User: The target is a GrpB family protein.

Target sequence: MGKKLSEMTLEELWTLFPIRLTEHNAEWKDQYAEMAIFLENKLSSCKVIRISHIGSTAINGILAKPIVDILVEIATDEDIRAVAEIITSSGFIKMSESKGRISFNYGYTESGFAEKVYHLHLRYVGDNEELYFRDYLIDNPEIAKEYQQLKLNLWHQYEHNRDAYTEAKTEFIKKHTMDARKQYEKRY

Starting minibinder: QKNENGNPVTEFEHKGKVFRLIIDPEKNEIELYIKESPEDEEPEKYTFFPEPQFIKALEELAEANTEESKAAIANIVMGLVREHFQ

Co-folded model of the target and the binder:
Amino acid sequence: MGKKLSEMTLEELWTLFPIRLTEHNAEWKDQYAEMAIFLENKLSSCKVIRISHIGSTAINGILAKPIVDILVEIATDEDIRAVAEIITSSGFIKMSESKGRISFNYGYTESGFAEKVYHLHLRYVGDNEELYFRDYLIDNPEIAKEYQQLKLNLWHQYEHNRDAYTEAKTEFIKKHTMDARKQYEKRY
Amino acid sequence: QKNENGNPVTEFEHKGKVFRLIIDPEKNEIELYIKESPEDEEPEKYTFFPEPQFIKALEELAEANTEESKAAIANIVMGLVREHFQ
């Protein structure tokens, strides 16, 4: 990169943050299972309510970023910062936080290749709409195909429709999560 | 402009929203406050810990302080919010 970032167009800046979509990899389920066991052991002193595989890698047959998303729900009286310290001491790197939510990544980055990449989402129990969305897409393959096509269309139109892209994806997820919440009620 | 901890603060309006971005390069930390309008008294707060090159990019855009660089910052940080918090 020989150009100063301040001299780059918006298009050039976005090439620094590529989006990759890949065909479903059956090994993602095994990757989750291994990491979930690891996390259960590391968090055994914490009041963990549920560990779950979420996101598109948890849904057979659709395109996904090759990132295994893990949801960890803790009891409402647990100290989320203390749990986060245990997670980081276990090799995870904090990515982001907002009120009641902390996210982390884990993966091999020394060669510039992220062959097994995980995102961990630490939350208080009940902040788990991703479980409903996941289950709904699993139970409704045609809606899962619609989601895949939406992601493909947005991937091709990235530069000129970023705000519309964000809104369209959010509206799709909100609508079908609402439908999932009605269908599954208090499943989680 | 700097906050009480000596960290650079960038604040600007873009498409009716007010963005306040605080960059701490030692922690690889970005604090982002978003007001949905200038009159919003309770902005949403997000904290990100991105790769160092991402921090560098945002620092350079903030120093440029043009309408184009502000739009770029807004697009980048909204992408982060969507990716992490949907």
């Amino acid at each position: 990169m020989g150009k100063k970032l301040s001299e780059m167009t918006l298009e050039e800046l976005w090439t620094l943050f590529p989006i990759r979509l890949t065909e479903h990899n059956a090994e993602w389920k095994d990757q989750y299972a291994e990491m979930a066991i690891f996390l259960e052991n590391k968090l055994s002193s914490c009041k963990v309510i549920r560990i779950s595989h979420i996101g598109s890698t948890a849904i057979n047959g659709i395109l996904a970023k090759p990132i295994v998303d893990i949801l960890v729900e803790i009891a409402t009286d647990e100290d989320i910062r203390a749990v986060a310290e245990i997670i980081t001491s276990s090799g995870f790197i904090k990515m982001s936080e907002s009120k009641g939510r902390i996210s982390f990544n884990y993966g091999y980055t020394e060669s510039g290749f992220a062959e097994k990449v995980y995102h961990l989402h630490l939350r208080y129990v009940g902040d788990n709409e991703e479980l409903y969305f996941r289950d709904y897409l699993i139970d409704n393959p045609e809606i899962a195909k619609e989601y895949q096509q939406l992601k493909l269309n947005l991937w091709h139109q990235y530069e000129h429709n970023r705000d519309a892209y964000t809104e369209a994806k959010t509206e799709f997820i909100k609508k079908h999560t609402m439908d999932a919440r009605k269908q599954y009620e208090k499943r989680y | 402009q700097k906050n009480e901890n000596g960290n650079p603060v960038t604040e600007f309006e873009h498409k009716g929203k007010v963005f306040r971005l605080i960059i701490d390069p030692e922690k690889n930390e970005i604090e982002l406050y978003i007001k949905e309008s200038p009159e919003d008294e309770e902005p949403e707060k997000y904290t990100f810990f991105p790769e160092p090159q991402f921090i560098k990019a945002l620092e350079e855009l903030a120093e440029a302080n043009t309408e184009e660089s502000k739009a770029a910052i807004a697009n980048i940080v909204m992408g982060l919010v969507r990716e992490h918090f949907q």

Expert: All structures and binding effects described here are computed predictions, not laboratory measurements.

User: Binder F49, on strand 4, lies against target K94, M95 and S96, pairing backbones with M95. What does F49Y do?

Expert: It ranks better and becomes the current lead. Y49 keeps the backbone pairing, and its side chain hydrogen-bonds to target E97. The added hydroxyl probably suits this polar strand, though binder E83 also gains a salt bridge to target R162.

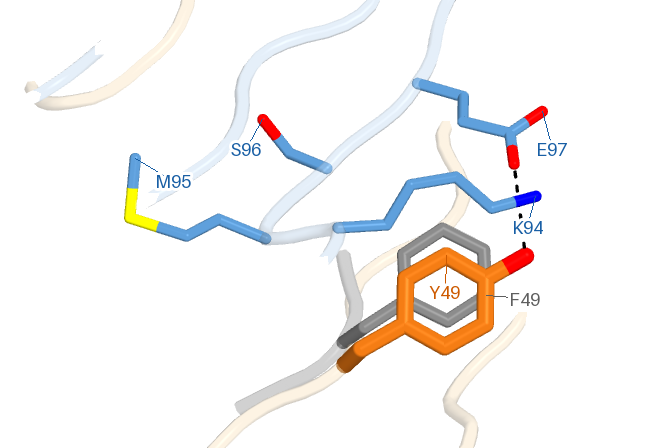
F49Y beside target K94, M95, S96 and E97, with the old side chain gray, the new one orange and target residues blue. Each close-up shows one of several predicted models, with close polar atoms joined by dashes; only those that persist from model to model count as bonds in the text.

User: What about F48I+Y49V+L61H? Binder F48 rests on target S96, Y49 on the same strand, and L61 grazes target L5, S6 and L13.

Expert: This variant ranks far worse and is dropped. No reliable bound arrangement emerges. Losing two aromatic rings along the strand may be responsible, but the edits cannot be separated.

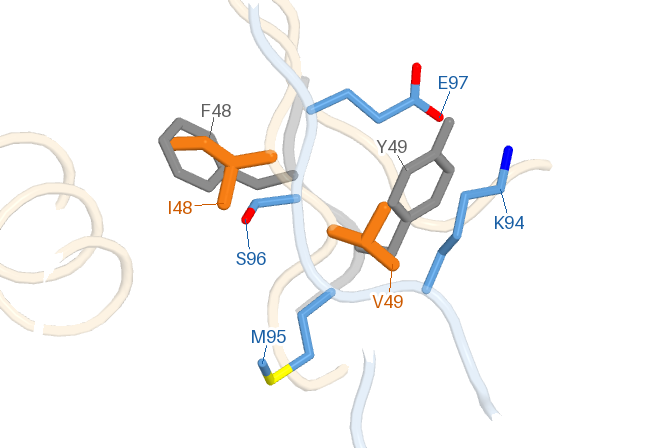
Y49V and F48I laid onto the earlier pose, near target K94 through E97.

User: Binder K56, on helix 1, only brushes target L5. How does K56A fare?

Expert: It is predicted to be harmless, leaving the current lead unchanged. Alanine brushes L5 too, so the long charged side chain apparently adds little.

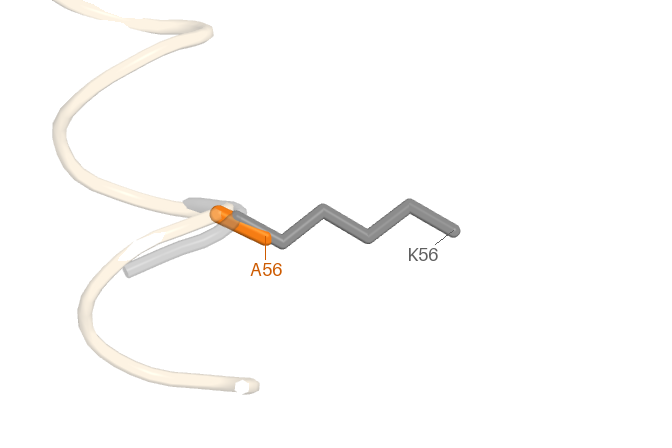
K56A, with no target residue close enough to draw.

User: Binder H84, on helix 2, contacts target M95 and hydrogen-bonds to S96. And H84S?

Expert: It ranks about the same and is not kept. Serine still bonds to target S96 and adds a backbone hydrogen bond to S103, perhaps offsetting the lost ring.

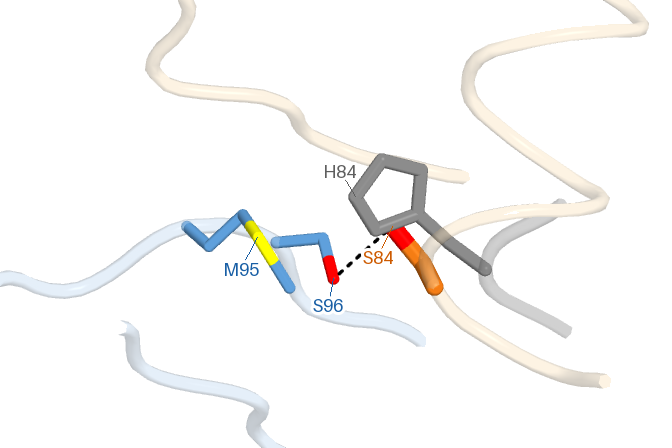
H84S beside target M95 and S96.

User: Binder E60 leans on target L5 and hydrogen-bonds to its backbone. What happens with E60L?

Expert: The edit is predicted to impair binding, so E60 stays. Leucine finds no lasting target contact, plausibly because its nonpolar side chain cannot accept that hydrogen bond.

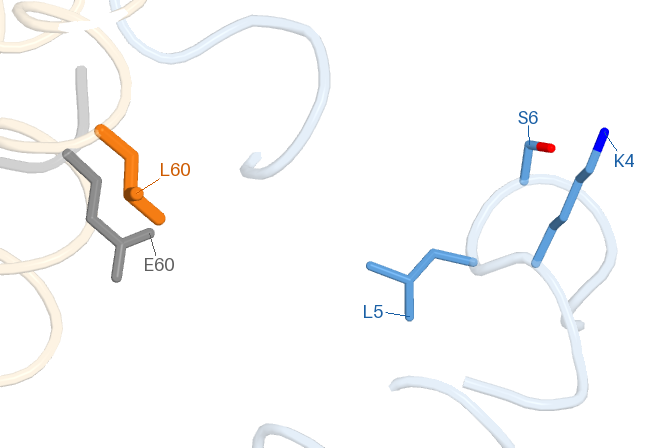
E60L near target K4, L5 and S6.

User: How about Y49K+A57S+R82Q? Binder Y49 lines the target strand, A57 touches target L5, and R82 forms a salt bridge with target D163 while contacting T166 and E167.

Expert: It underperforms severely in silico and is discarded. The binder has no dependable placement. Removing the ring and the salt bridge could both matter, but neither is isolated.

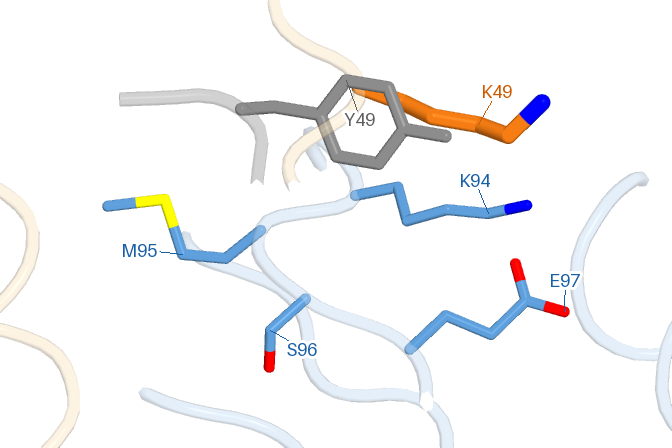
Y49K with target K94 through E97.

User: Binder F85 covers target S96, E97, S98 and R101, with a backbone hydrogen bond to R101. What does F85N do?

Expert: It is predicted to improve binding greatly and joins Y49 in the current lead. N85 only skims target R101, but the binder shifts, and its H84 leaves target M95 to contact E97 and hydrogen-bond to S98. The bulky phenyl ring may have kept H84 from settling onto this polar patch.

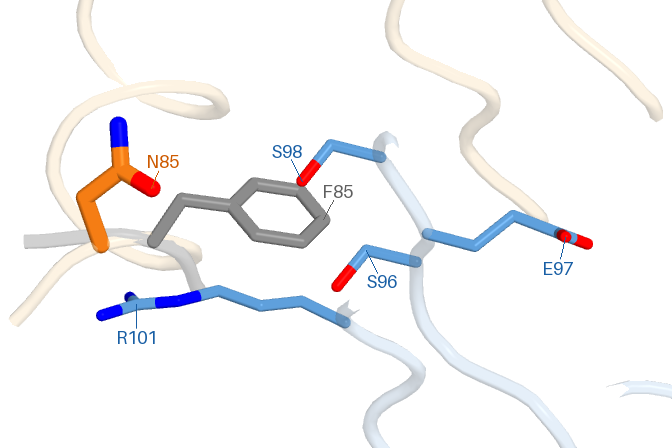
F85N beside target S96, E97, S98 and R101.

User: And Y49N+E60S+H84R? Binder Y49 holds target K94, M95 and E97, E60 now just grazes target S6, and H84 bonds to target S96 and S98.

Expert: The combination is predicted to be very harmful and is set aside. No trustworthy complex forms in the prediction. Disturbing both Y49 and H84 is a likely cause, though no single edit can be blamed.

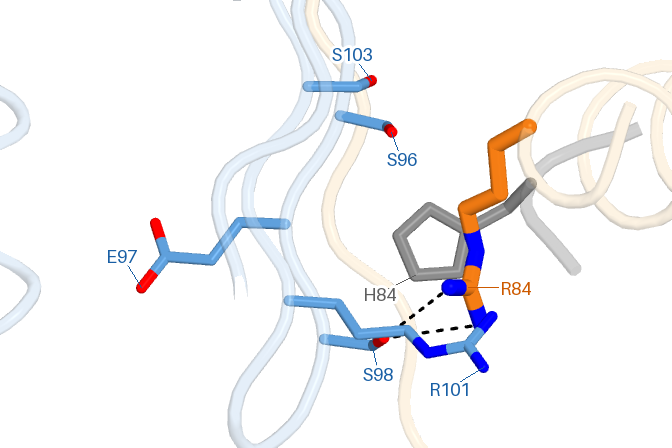
H84R among target S96, E97, S98, R101 and S103.

User: Binder E29, on strand 3, has no stable target contact. Does E29K matter?

Expert: The ranking is essentially unchanged, and E29 stays. Lysine makes no stable contact either, so the charge here seems unimportant.

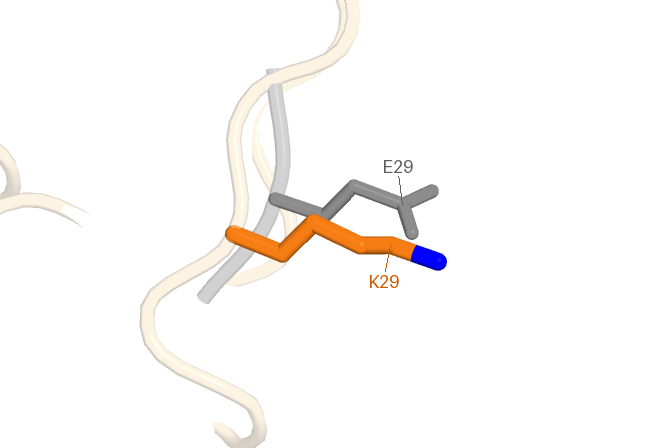
E29K, with no target residue near enough to show.

User: Binder Q53, on helix 1, sits against target L5 and L13. What about Q53E?

Expert: It performs comparably in silico and is not adopted. Glutamate retains only a glancing contact with L5, suggesting that the glutamine's packing is dispensable here.

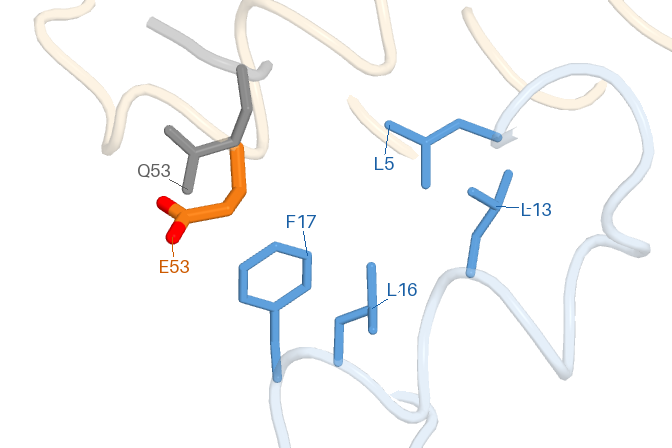
Q53E near target L5, L13, L16 and F17.

User: Binder T47 pairs its backbone with target E97. How does T47N do?

Expert: It ranks level with the current lead, which stands. N47 keeps the pairing and rests against target E97, while binder Y49 loses its contacts with that residue. The gain and loss may cancel.

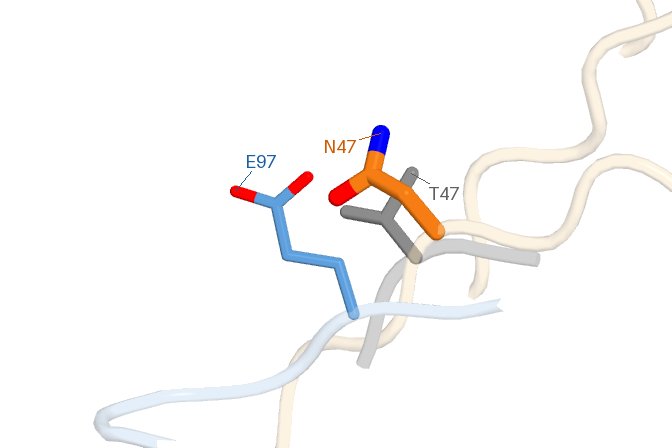
T47N beside target E97.

User: What if Q53A trims away the side chain touching target L5 and L13?

Expert: That is predicted to be harmless too, and is not carried forward. Alanine just reaches target F17. Binder E60 and N75 gain contacts with target L5 and L10, respectively, which might compensate.

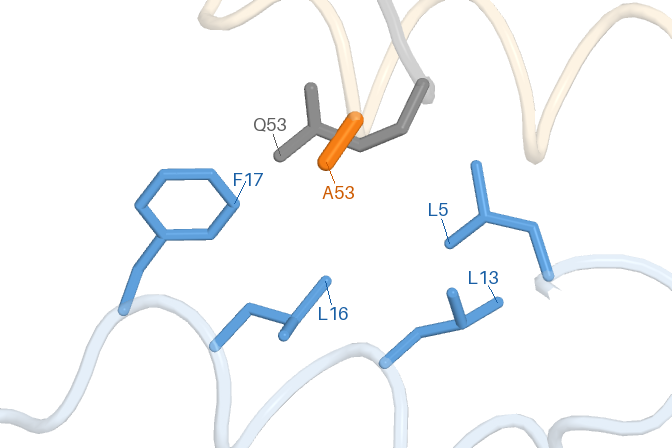
Q53A near target L5, L13, L16 and F17.

User: Consider P50L+F54M+A57R. Binder P50 has no regular contact, F54 grazes target L13 and W14, and A57 grazes target M8 and L13.

Expert: This variant outperforms the current lead in silico and replaces it. M54 nestles against target L10, while L50 and R57 make no persistent contact. Elsewhere, binder Y49 gains target S96, binder E51 meets target L13, and binder Q53 hydrogen-bonds to the backbone of target L5. Flexible methionine may fit this leucine-rich surface better, but the credit belongs to the edits together.

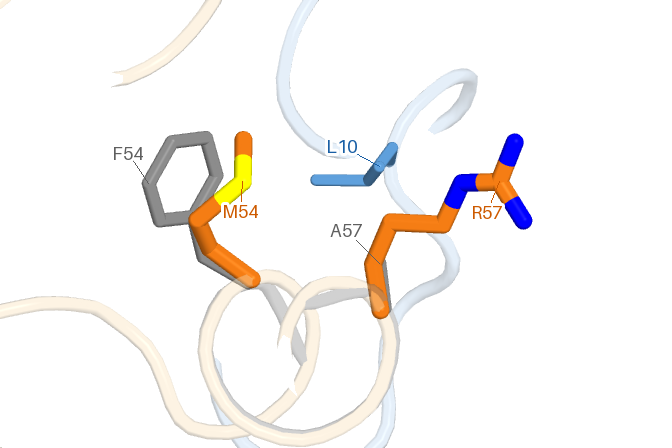
F54M and A57R with target L10, the old binder laid onto the new pose.

User: Binder T47 still pairs with target E97. And T47I?

Expert: No real change in binding is predicted, so threonine remains. The pairing survives, although the new contacts of binder E51 and Q53 disappear. Since asparagine is also tolerated, this position probably works through its backbone.

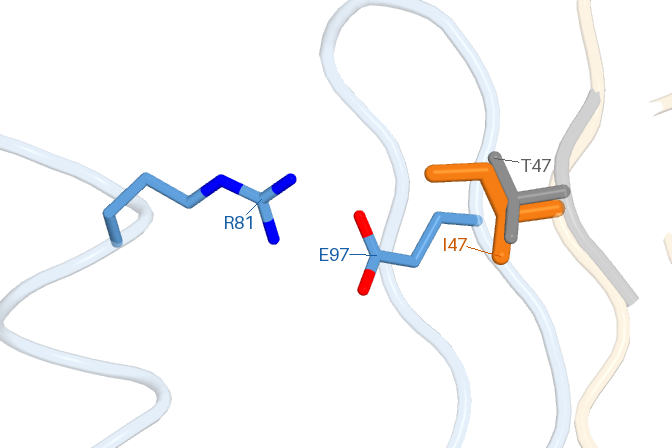
T47I near target R81 and E97.

User: Binder H84 bonds to target S96 and S98 and touches E97 and R101. What does H84E do?

Expert: It ranks far worse, and histidine is retained. Glutamate bonds to target S96 and S103 but loses the S98 bond and the ring's packing, and binder Y49 loses a hydrogen bond to target K94. Serine was tolerated with similar partners, albeit before the binder shifted, so negative charge near target E97 may be the problem.

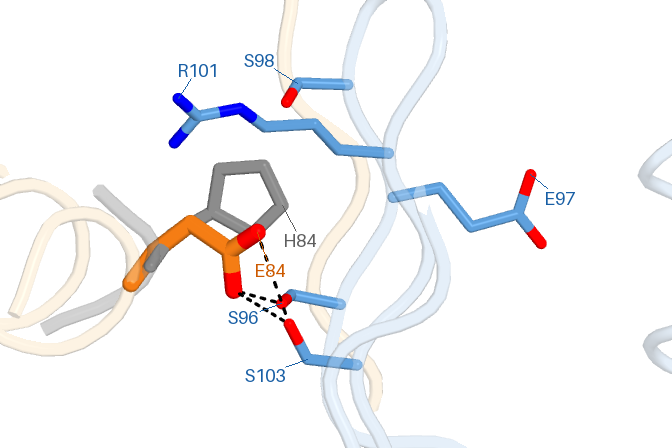
H84E among target S96, E97, S98, R101 and S103.

User: Binder Y49 now spans target K94 through E97, hydrogen-bonding to both. How does Y49M compare?

Expert: It underperforms in silico and is dropped. Methionine keeps only the backbone pairing and packing with target M95. Hydrophobic bulk alone apparently cannot replace a flat ring bearing a hydroxyl.

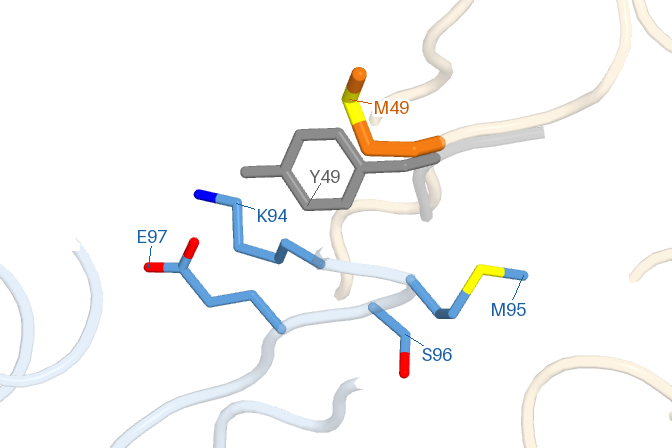
Y49M beside target K94 through E97.

User: What about T47S+Y49N+R82A? Binder T47 and Y49 pair with target E97 and M95, and binder R82 rests on target T166.

Expert: It is predicted to impair binding sharply, so the current lead holds. Both backbone pairings persist and A82 still touches T166, but N49 lacks the tyrosine's side-chain contacts. That loss is the likeliest cause, though the other edits may contribute.

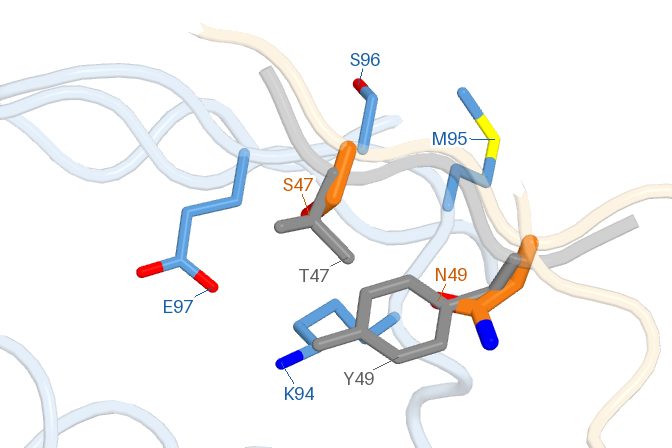
Y49N and T47S with target K94 through E97.

User: Which design is best overall, and what does this target want?

Expert: The best carries F49Y+P50L+F54M+A57R+F85N. It ranks far better than the start, with a confidently predicted interface.

Final sequence: QKNENGNPVTEFEHKGKVFRLIIDPEKNEIELYIKESPEDEEPEKYTFYLEPQMIKRLEELAEANTEESKAAIANIVMGLVREHNQ

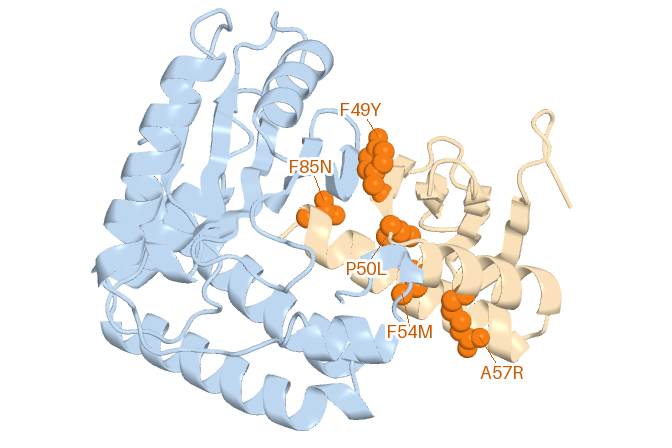
The final complex, with the target pale blue, the binder pale orange and side chains that differ from the start as orange spheres.

The predictions favor a binder built around the target's K94 to S98 strand. Binder positions 47 and 49 pair with its backbone, flanked by binder Y46 and F48 against target S98 and S96. Position 47 accepts varied side chains, whereas 49 does best with tyrosine, which both packs and hydrogen-bonds. On helix 2, they favor histidine at 84, reaching target S96 and S98, and a small polar asparagine at 85, which bonds to target R101 in the final model. On helix 1, M54 meets target L10, although it is supported only together with L50 and R57. Binder positions 29, 53 and 56 tolerate the edits tried.

The predictions disfavor a nonaromatic residue at 49, glutamate at 84, a bulky phenyl ring at 85, and leucine at 60 when glutamate there bonds to the target backbone.